# Nanobody variants against a Caudoviricetes HNH endonuclease

Target, an HNH endonuclease from Caudoviricetes (possibly one domain of it): MIEVWRTIAEFPMYEIEKTSKRIRNTHTKRILKPNKPHMYGLRKDFKYYMRSANILHADTFIRPHDDGSLWRTVPEFENYEMNEDGEVRHKRSLRKLFKMWYGNVDCVNFWRDGKTHTRSVSPLLRKIWSEEAA

Starting nanobody, numbered sequentially rather than by an antibody scheme: QVQLVESGGGVVQPGRSLRLSCAASGFFSSILWMGWYRQAPGKQRELVARIFSDGNSTNYADSVKGRFTISRDNSKNTMYLQMNSLKPEDTAVYYCAALITDYGGDTKKYWGQGTQVTVSS

Structure prediction before any mutation:
């Protein structure tokens, strides 16, 4: 299998591999050991930062392949956005949330203030995407 | 299986009117919105108008505001686009679209086959 390595934009001294999400030094090619599963200590400007390989992978490989959909902030849940097709994602990771089916209602769970907040998709779509929302 | 069927397209002179219809049929739980998109040759498909499940919340492209009116009959799962004061720039294939949730909770956007609207003098 052919490995694909790309530079991590926030941390240009490092590259991330497309499939394994392993991280290596761009110059030496030495593969880093994670501090915890999927968590890496990375250096930039003489400072040390903890980063998730899952987030760095999304930033490197998934965001450049975004479908170009328009996304609007979900009211009350500022870390999330919704497109016109009723899909919801976290702004930072760009990972789409799973929808849950309760009875005859399509729902999404939001995290805020350490709690889960469930909302129905149809009222949110209308609130976010009608001209009344603009 | 969901189907959207458009009707009402045709050839008209500038300044005239047309009314498009789109009926949704098949087995599904709910329609979250219905809308019209259009695509002129060599251009990207663009939203023209959309109406949400409450029958009152809408969107219109700036180029059609004041001229086009979208409405919806929920009892028939049908929406209508009244297009007044048509201009040559409105010439396009018009596509019905709907965001529909099936009984398994899967929500997808569905498209009709398109109907040609030609405004020429």
């Amino acid at each position: 299998m052919i490995e694909v390595w790309r530079t991590i934009a926030e941390f240009p001294m490092y590259e991330i591999e497309k499939t394994s999400k392993r991280i290596r030094n761009t110059h030496t090619k030495r593969i880093l050991k994670p501090n915890k599963p999927h968590m890496y200590g990375l250096r930039k400007d003489f400072k040390y930062y903890m980063r998730s390989a899952n987030i760095l992978h999304a930033d490197t490989f998934i965001r450049p392949h975004d479908d170009g959909s328009l996304w609007r902030t979900v009211p009350e849940f500022e870390n999330y956005e919704m497109n016109e097709d009723g899909e919801v994602r976290h702004k930072r990771s760009l990972r789409k949330l799973f929808k849950m089916w309760y009875g005859n209602v399509d729902c999404v769970n939001f995290w805020r203030d350490g709690k889960t907040h469930t909302r129905s998709v149809s009222p949110l779509l209308r609130k976010i995407w009608s001209e009344e929302a603009a | 299986q969901v189907q959207l069927v458009e009707s009402g397209g045709g050839v008209v002179q500038p300044g005239r009117s047309l009314r498009l219809s789109c009926a949704a049929s098949g087995f599904f739980s709910s329609i979250l919105w219905m809308g019209w998109y259009r695509q002129a040759p060599g251009k990207q498909r663009e939203l023209v108008a959309r109406i949400f499940s409450d029958g009152n919340s809408t969107n219109y492209a700036d180029s059609v505001k004041g001229r086009f009116t979208i409405s919806r009959d929920n009892s028939k799962n049908t929406m209508y686009l009244q297009m007044n004061s048509l201009k040559p720039e409105d010439t396009a294939v018009y596509y019905c679209a709907a965001l529909i949730t099936d009984y398994g909770g899967d929500t997808k956007k569905y498209w009709g086959q398109g109907t040609q609207v030609t405004v020429s003098s």

All structures and binding effects described here were predicted by computation, and none was measured.

## S29->R + K109->R

The variant S29->R + K109->R ranked higher than the starting design and became the parent, the design on which further replacements were made and judged. In CDR1, S29 had only grazed target W101 and N104, whereas R29 lay against W101 and formed a salt bridge with target D106. In CDR3, R109 kept the lysine's salt bridges to target E84 and D85. Binder S53 also gained a hydrogen bond to target S122, while binder T107 lost one to target D106. Arginine's length and charge plausibly suited both acidic sites, but neither replacement was tested alone.

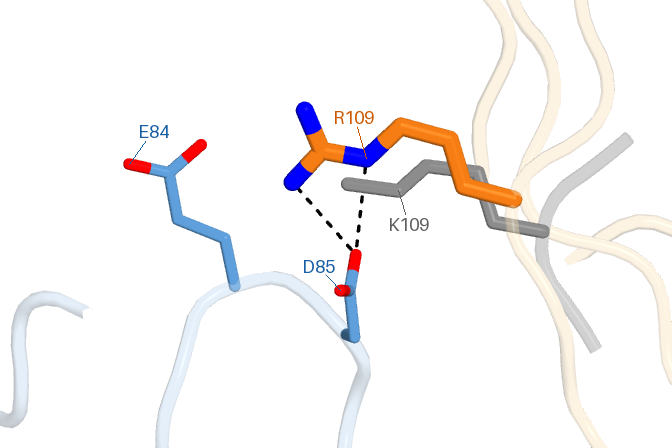
K109->R beside target E84 and D85, with the old side chain in gray, the new one in orange and target residues in blue. Dashes in these pictures mark polar contacts in a single prediction; the text follows the consensus of the predictions, so the two can differ.

## L32->I + T58->L

With L32->I + T58->L, the modelled interaction got weaker. In CDR1, L32 had rested on target L125, but I32 met target S122 instead, and the links from binder R29 to target D106 and binder S53 to target S122 disappeared. Position 58 kept its backbone hydrogen bond with target E131. Isoleucine branches nearer the backbone and may have fitted this target helix less well, although L58 could also have contributed.

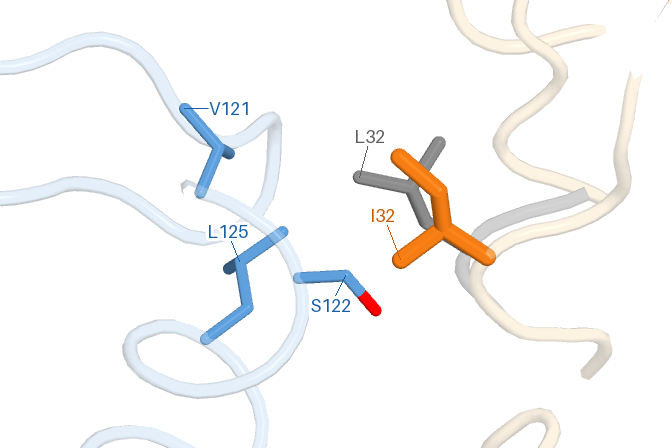
L32->I beside target V121, S122 and L125.

## R50->K + N59->Y

The CDR2 pair R50->K + N59->Y was inferior to the parent by the score. K50 still formed a salt bridge with target E84. Y59 stayed against target E131 but lacked the hydrogen bond that asparagine had made to the backbone of target W129. That missing bond was a possible cause, as was lysine's more limited hydrogen bonding.

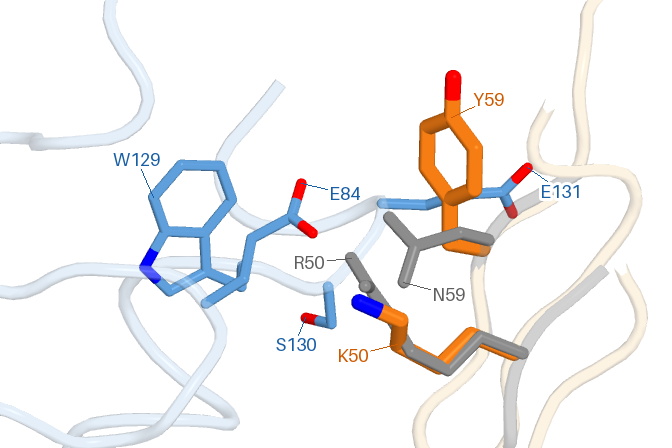
R50->K + N59->Y with target E84, W129, S130 and E131.

## S53->D

S53->D was predicted to boost binding and was carried forward. This CDR2 position kept its hydrogen bond to target S122 and added a salt bridge to target R126, although binder S57 stopped resting on that arginine. The gain probably came from placing a second carboxylate, alongside binder D54, next to the helix's positive charge.

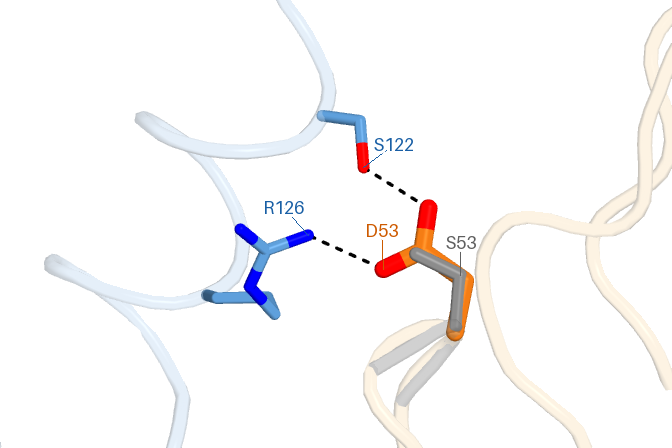
S53->D beside target S122 and R126.

## R29->V + R50->K

R29->V + R50->K ranked lower than the new parent. V29 touched target W101 and N104 but could not reproduce arginine's salt bridge to target D106, while K50 remained paired with target E84. Added contacts from binder T101 to target W101 and binder T107 to target D106 evidently did not compensate. Both variants containing K50 had now fallen behind, each with another replacement that might have been responsible.

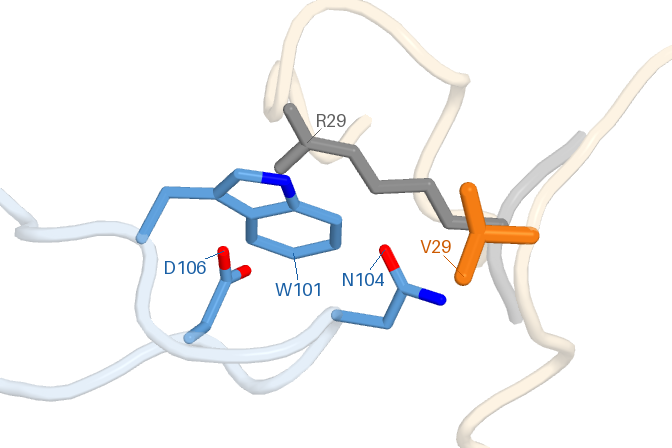
R29->V among target W101, N104 and D106.

## D54->A + R109->L

D54->A + R109->L was predicted to diminish binding sharply. In the parent, binder D54 had paired with target R126, and binder R109 with target E84 and D85. The variant could not be placed reliably on the target, so its contacts were unknown. Removing charged partners from both CDR2 and CDR3 was the likely reason.

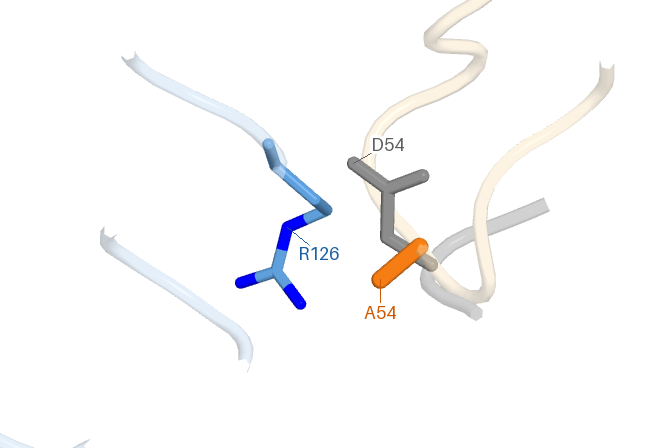
D54->A shown with target R126.

## R29->F + S57->G

The modelled interaction became weaker with R29->F + S57->G. F29 lay against target W101 and N104 without a salt bridge to target D106, and position 57 in CDR2 was marginal before and after. Binder T101 and T107 gained the same contacts as in the V29 variant, while binder R109 lost its bridge to target E84. Lost charge pairing may have outweighed the added contacts, though glycine could also have loosened CDR2.

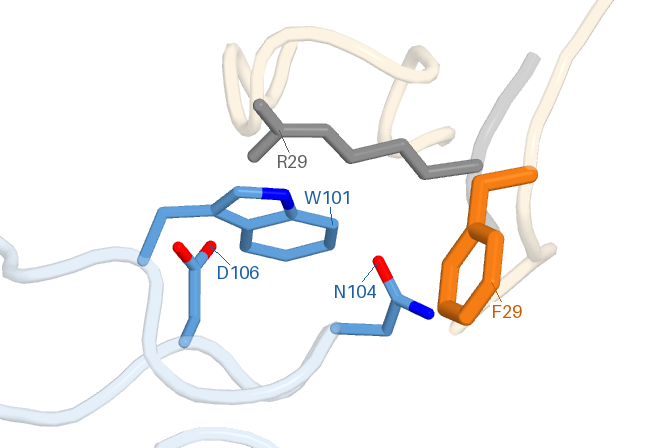
R29->F among target W101, N104 and D106.

## W33->Y + F52->W

W33->Y + F52->W ranked far lower than the parent. Y33 in CDR1 preserved the hydrogen bond to the backbone of target E84, and W52 in CDR2 covered the same target residues as phenylalanine: L125, R126, W129 and S130. Binder T58 lost its backbone bond with target E131, while binder N59 gained a bond to the backbone of target S130. These modest shifts did not explain so large a drop.

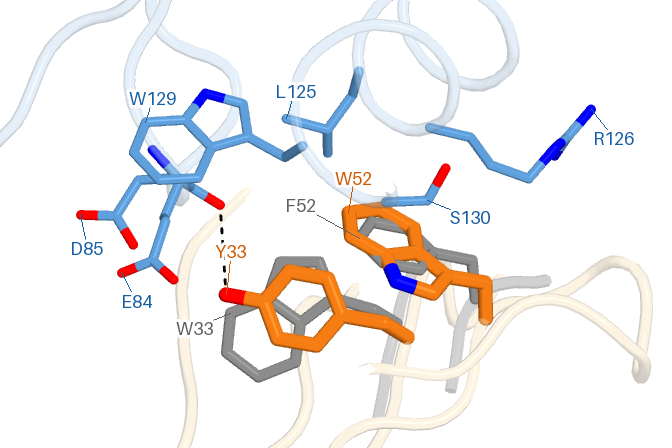
W33->Y + F52->W with target E84, D85, L125, R126, W129 and S130.

## F52->M + N59->D

By the score, F52->M + N59->D was greatly inferior. M52 no longer reached target L125. D59 gave up the hydrogen bond to the backbone of target W129 and brought a negative charge close to target E131. Poorer packing and charge repulsion may both have mattered, despite new hydrogen bonds from binder Y37 to target E84 and binder T107 to target D106.

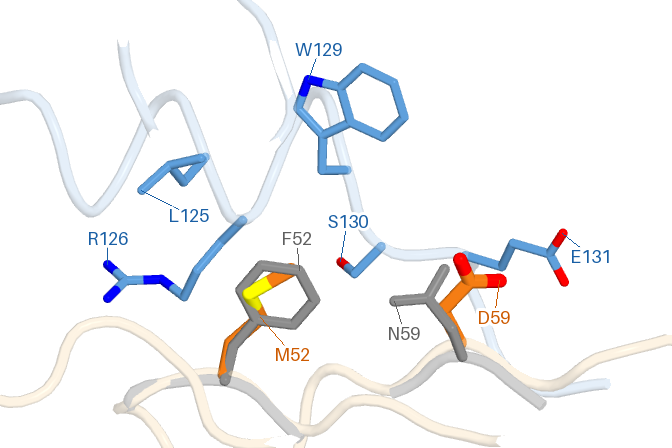
F52->M + N59->D with target L125, R126, W129, S130 and E131.

## R50->W

On its own, R50->W made the modelled interaction much weaker. The salt bridge to target E84 gave way to packing against target E84 and W129, and binder W33 gained contact with target L125. This suggested that aromatic surface was a poor substitute for a positive charge opposite the glutamate.

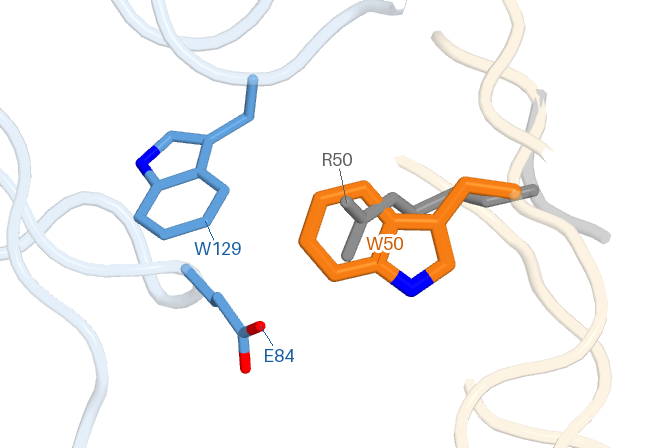
R50->W beside target E84 and W129.

## F52->T + L99->V

F52->T + L99->V was predicted to diminish binding greatly. T52 only brushed target S122 and L125, while V99 in CDR3 kept leucine's contact with target D85. The nanobody shifted, gaining CDR1 contacts with target K99, W101 and D106. Binder L32 left target L125, and binder R50 and D53 lost their salt bridges. The phenyl ring may therefore have helped seat the whole binder, although its removal was not isolated.

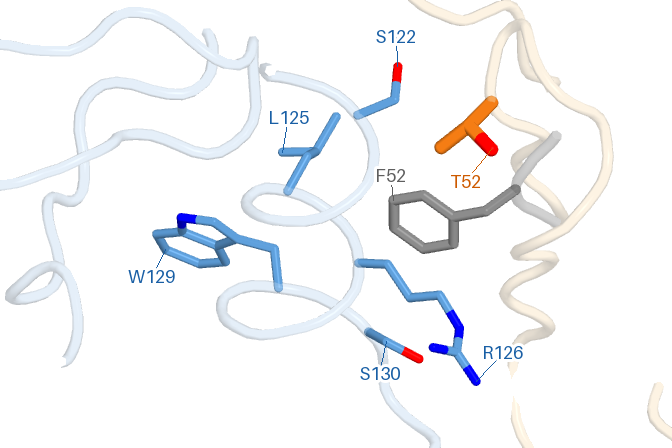
F52->T with target S122, L125, R126, W129 and S130.

## R109->W

The single replacement R109->W ranked far lower. Arginine had bridged to E84 and D85 in an acidic target loop, and with tryptophan no dependable binding arrangement emerged. Since nothing else was replaced, the result pointed to a need for positive charge at this CDR3 position, with the ring's bulk a possible further burden.

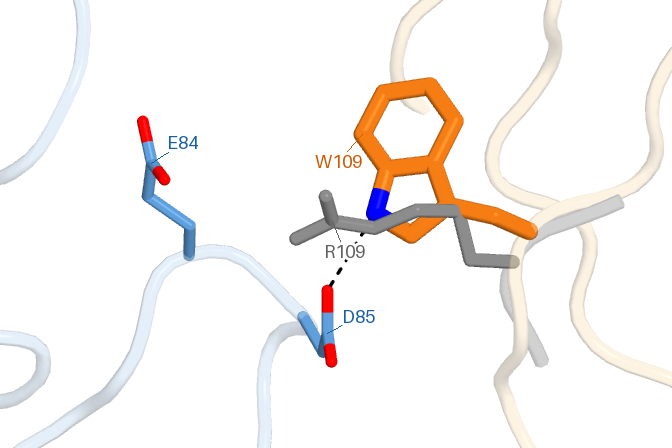
R109->W shown with target E84 and D85.

## D54->Y

D54->Y was far inferior to the parent by the score. Tyrosine still lay against target R126 but could not form aspartate's salt bridge, and binder W33 picked up contact with target L125. Touching the arginine apparently counted for much less than complementing its charge.

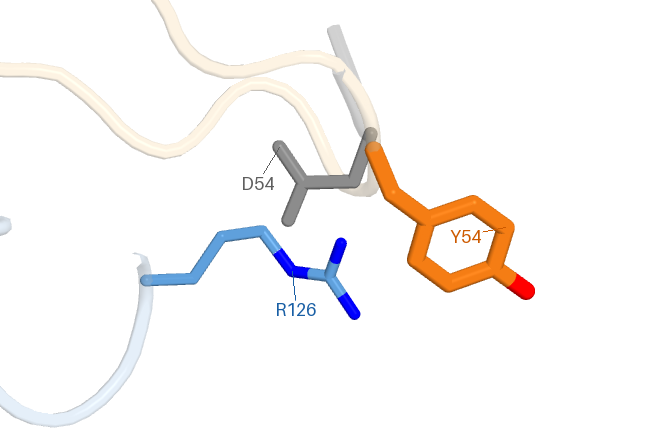
D54->Y beside target R126.

## R50->L + D54->P

With R50->L + D54->P, the modelled interaction got much weaker. L50 made no lasting target contact, and P54 touched target R126 without a salt bridge. Binder D53 also lost its links to target S122 and R126, and binder R29 its bridge to target D106. New hydrogen bonds from binder Y37, S57 and T107 seemingly could not offset the lost charge pairs, and proline may also have distorted CDR2.

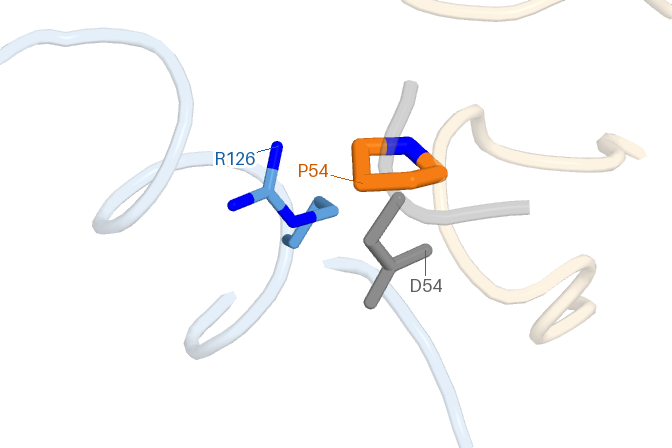
D54->P beside target R126.

## N56->P + T101->S

N56->P + T101->S was superior by the score and became the parent. In CDR3, T101 had only skimmed target D106, whereas S101 hydrogen-bonded to it. The binder's own D106 gained a salt bridge to target K99, binder T107 bonded to the backbone of target D85, and binder S57 returned to target R126. The bridges from binder R29 to target D106 and binder R109 to target E84 were lost.

Position 56 had no persistent target contact in either form, so any effect of proline was presumably indirect, perhaps through stiffening CDR2. The two contributions could not be separated.

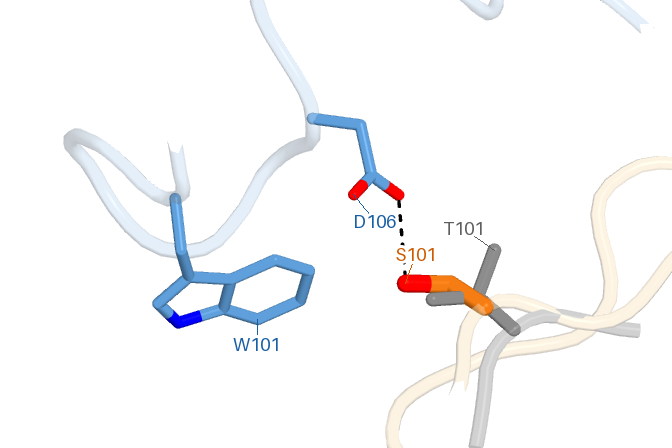
T101->S beside target W101 and D106.

## S30->Y

S30->Y ranked about level with the parent and was not kept. Serine in CDR1 had scarcely reached target W101 and D106. Tyrosine lay against both and hydrogen-bonded to the backbone and side chain of that aspartate, while binder W33 gained contact with target L125. The richer contacts did not explain the flat outcome.

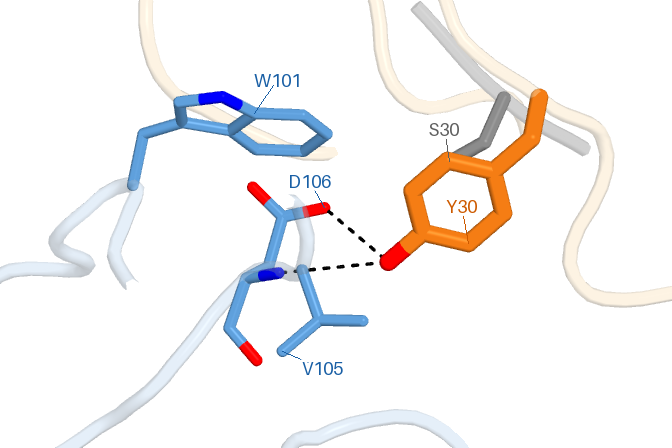
S30->Y among target W101, V105 and D106.

## D102->F + T107->N

The CDR3 pair D102->F + T107->N was predicted to diminish binding. D102 had lacked a stable target contact, and F102 merely grazed target W101. N107 hydrogen-bonded to target K99 but dropped threonine's bond to the backbone of target D85. Binder R29 and R109 regained their lost salt bridges, yet binder D106 lost its bridge to target K99, and CDR1 lost packing on target W101 and S122. This mixed exchange left the cause uncertain.

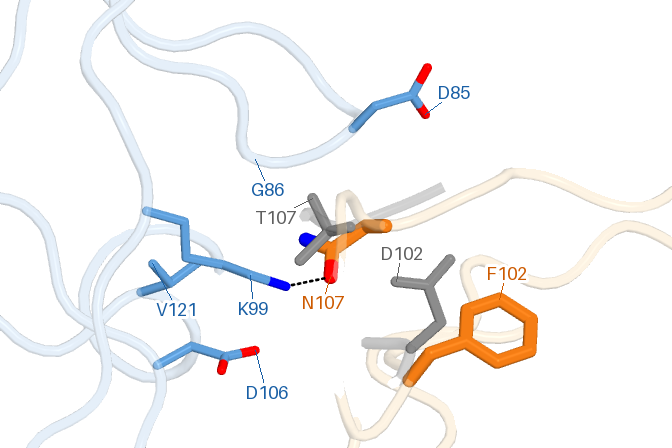
D102->F + T107->N with target D85, G86, K99, D106 and V121.

## R50->W + G105->E

R50->W + G105->E ranked lower than the parent. W50 again traded the salt bridge for packing on target E84 and W129, while position 105 in CDR3 stayed at the fringe of target K99. Binder D106 lost its bridge to that lysine, although binder L32, T107 and R109 gained contacts. The drop was milder than for R50->W alone, but the parent differed too, so E105 could not be credited.

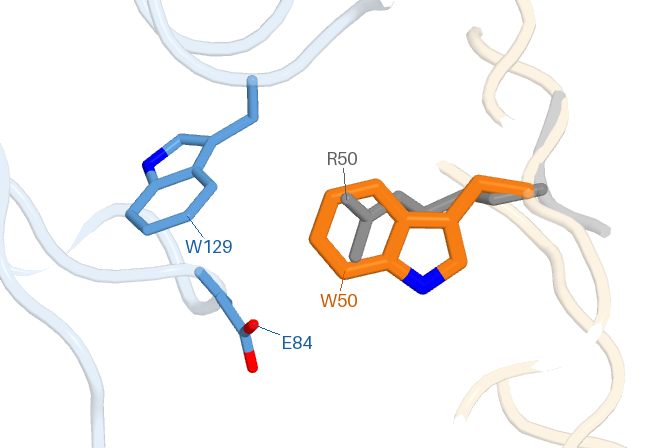
R50->W shown with target E84 and W129.

## The final design

The best design combined S29->R + S53->D + N56->P + T101->S + K109->R. It ranked far higher than the start, and its interface was predicted with confidence.

Final sequence: QVQLVESGGGVVQPGRSLRLSCAASGFFRSILWMGWYRQAPGKQRELVARIFDDGPSTNYADSVKGRFTISRDNSKNTMYLQMNSLKPEDTAVYYCAALISDYGGDTKRYWGQGTQVTVSS

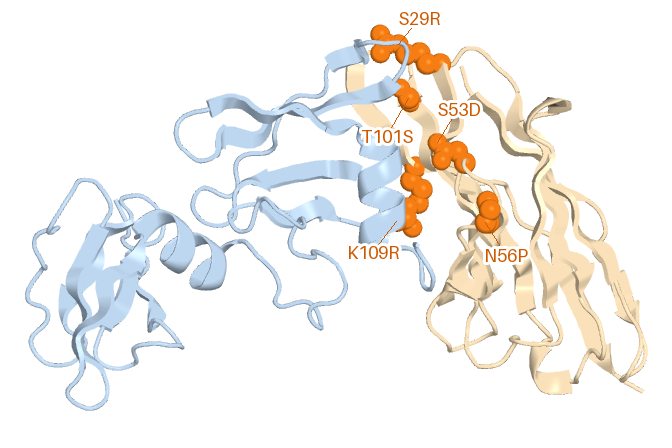
The whole final complex, with the target in pale blue, the binder in pale orange and side chains that differ from the start as orange spheres.

## What this target wants from a binder

Above all, the predictions favored complementary charge. The target's acidic loop was best met by binder R50 opposite E84 and binder R109 opposite D85, and target R126 by aspartates at binder positions 53 and 54. Single replacements supported each of these positions.

They also favored phenylalanine at binder position 52, against target L125, R126, W129 and S130, with binder L32 on the same helix and binder W33 and N59 bonding to the target backbone. Arginine at 29, proline at 56 and serine at 101 belonged to improved variants. All of this evidence came from paired replacements and was less specific.

The predictions disfavored hydrophobic or aromatic side chains in place of the charges at binder positions 50, 54 and 109. Variants that replaced binder F52, including one that also set an acid near target E131, fared very poorly. Extra contact alone, as with binder Y30, did not ensure stronger predicted binding.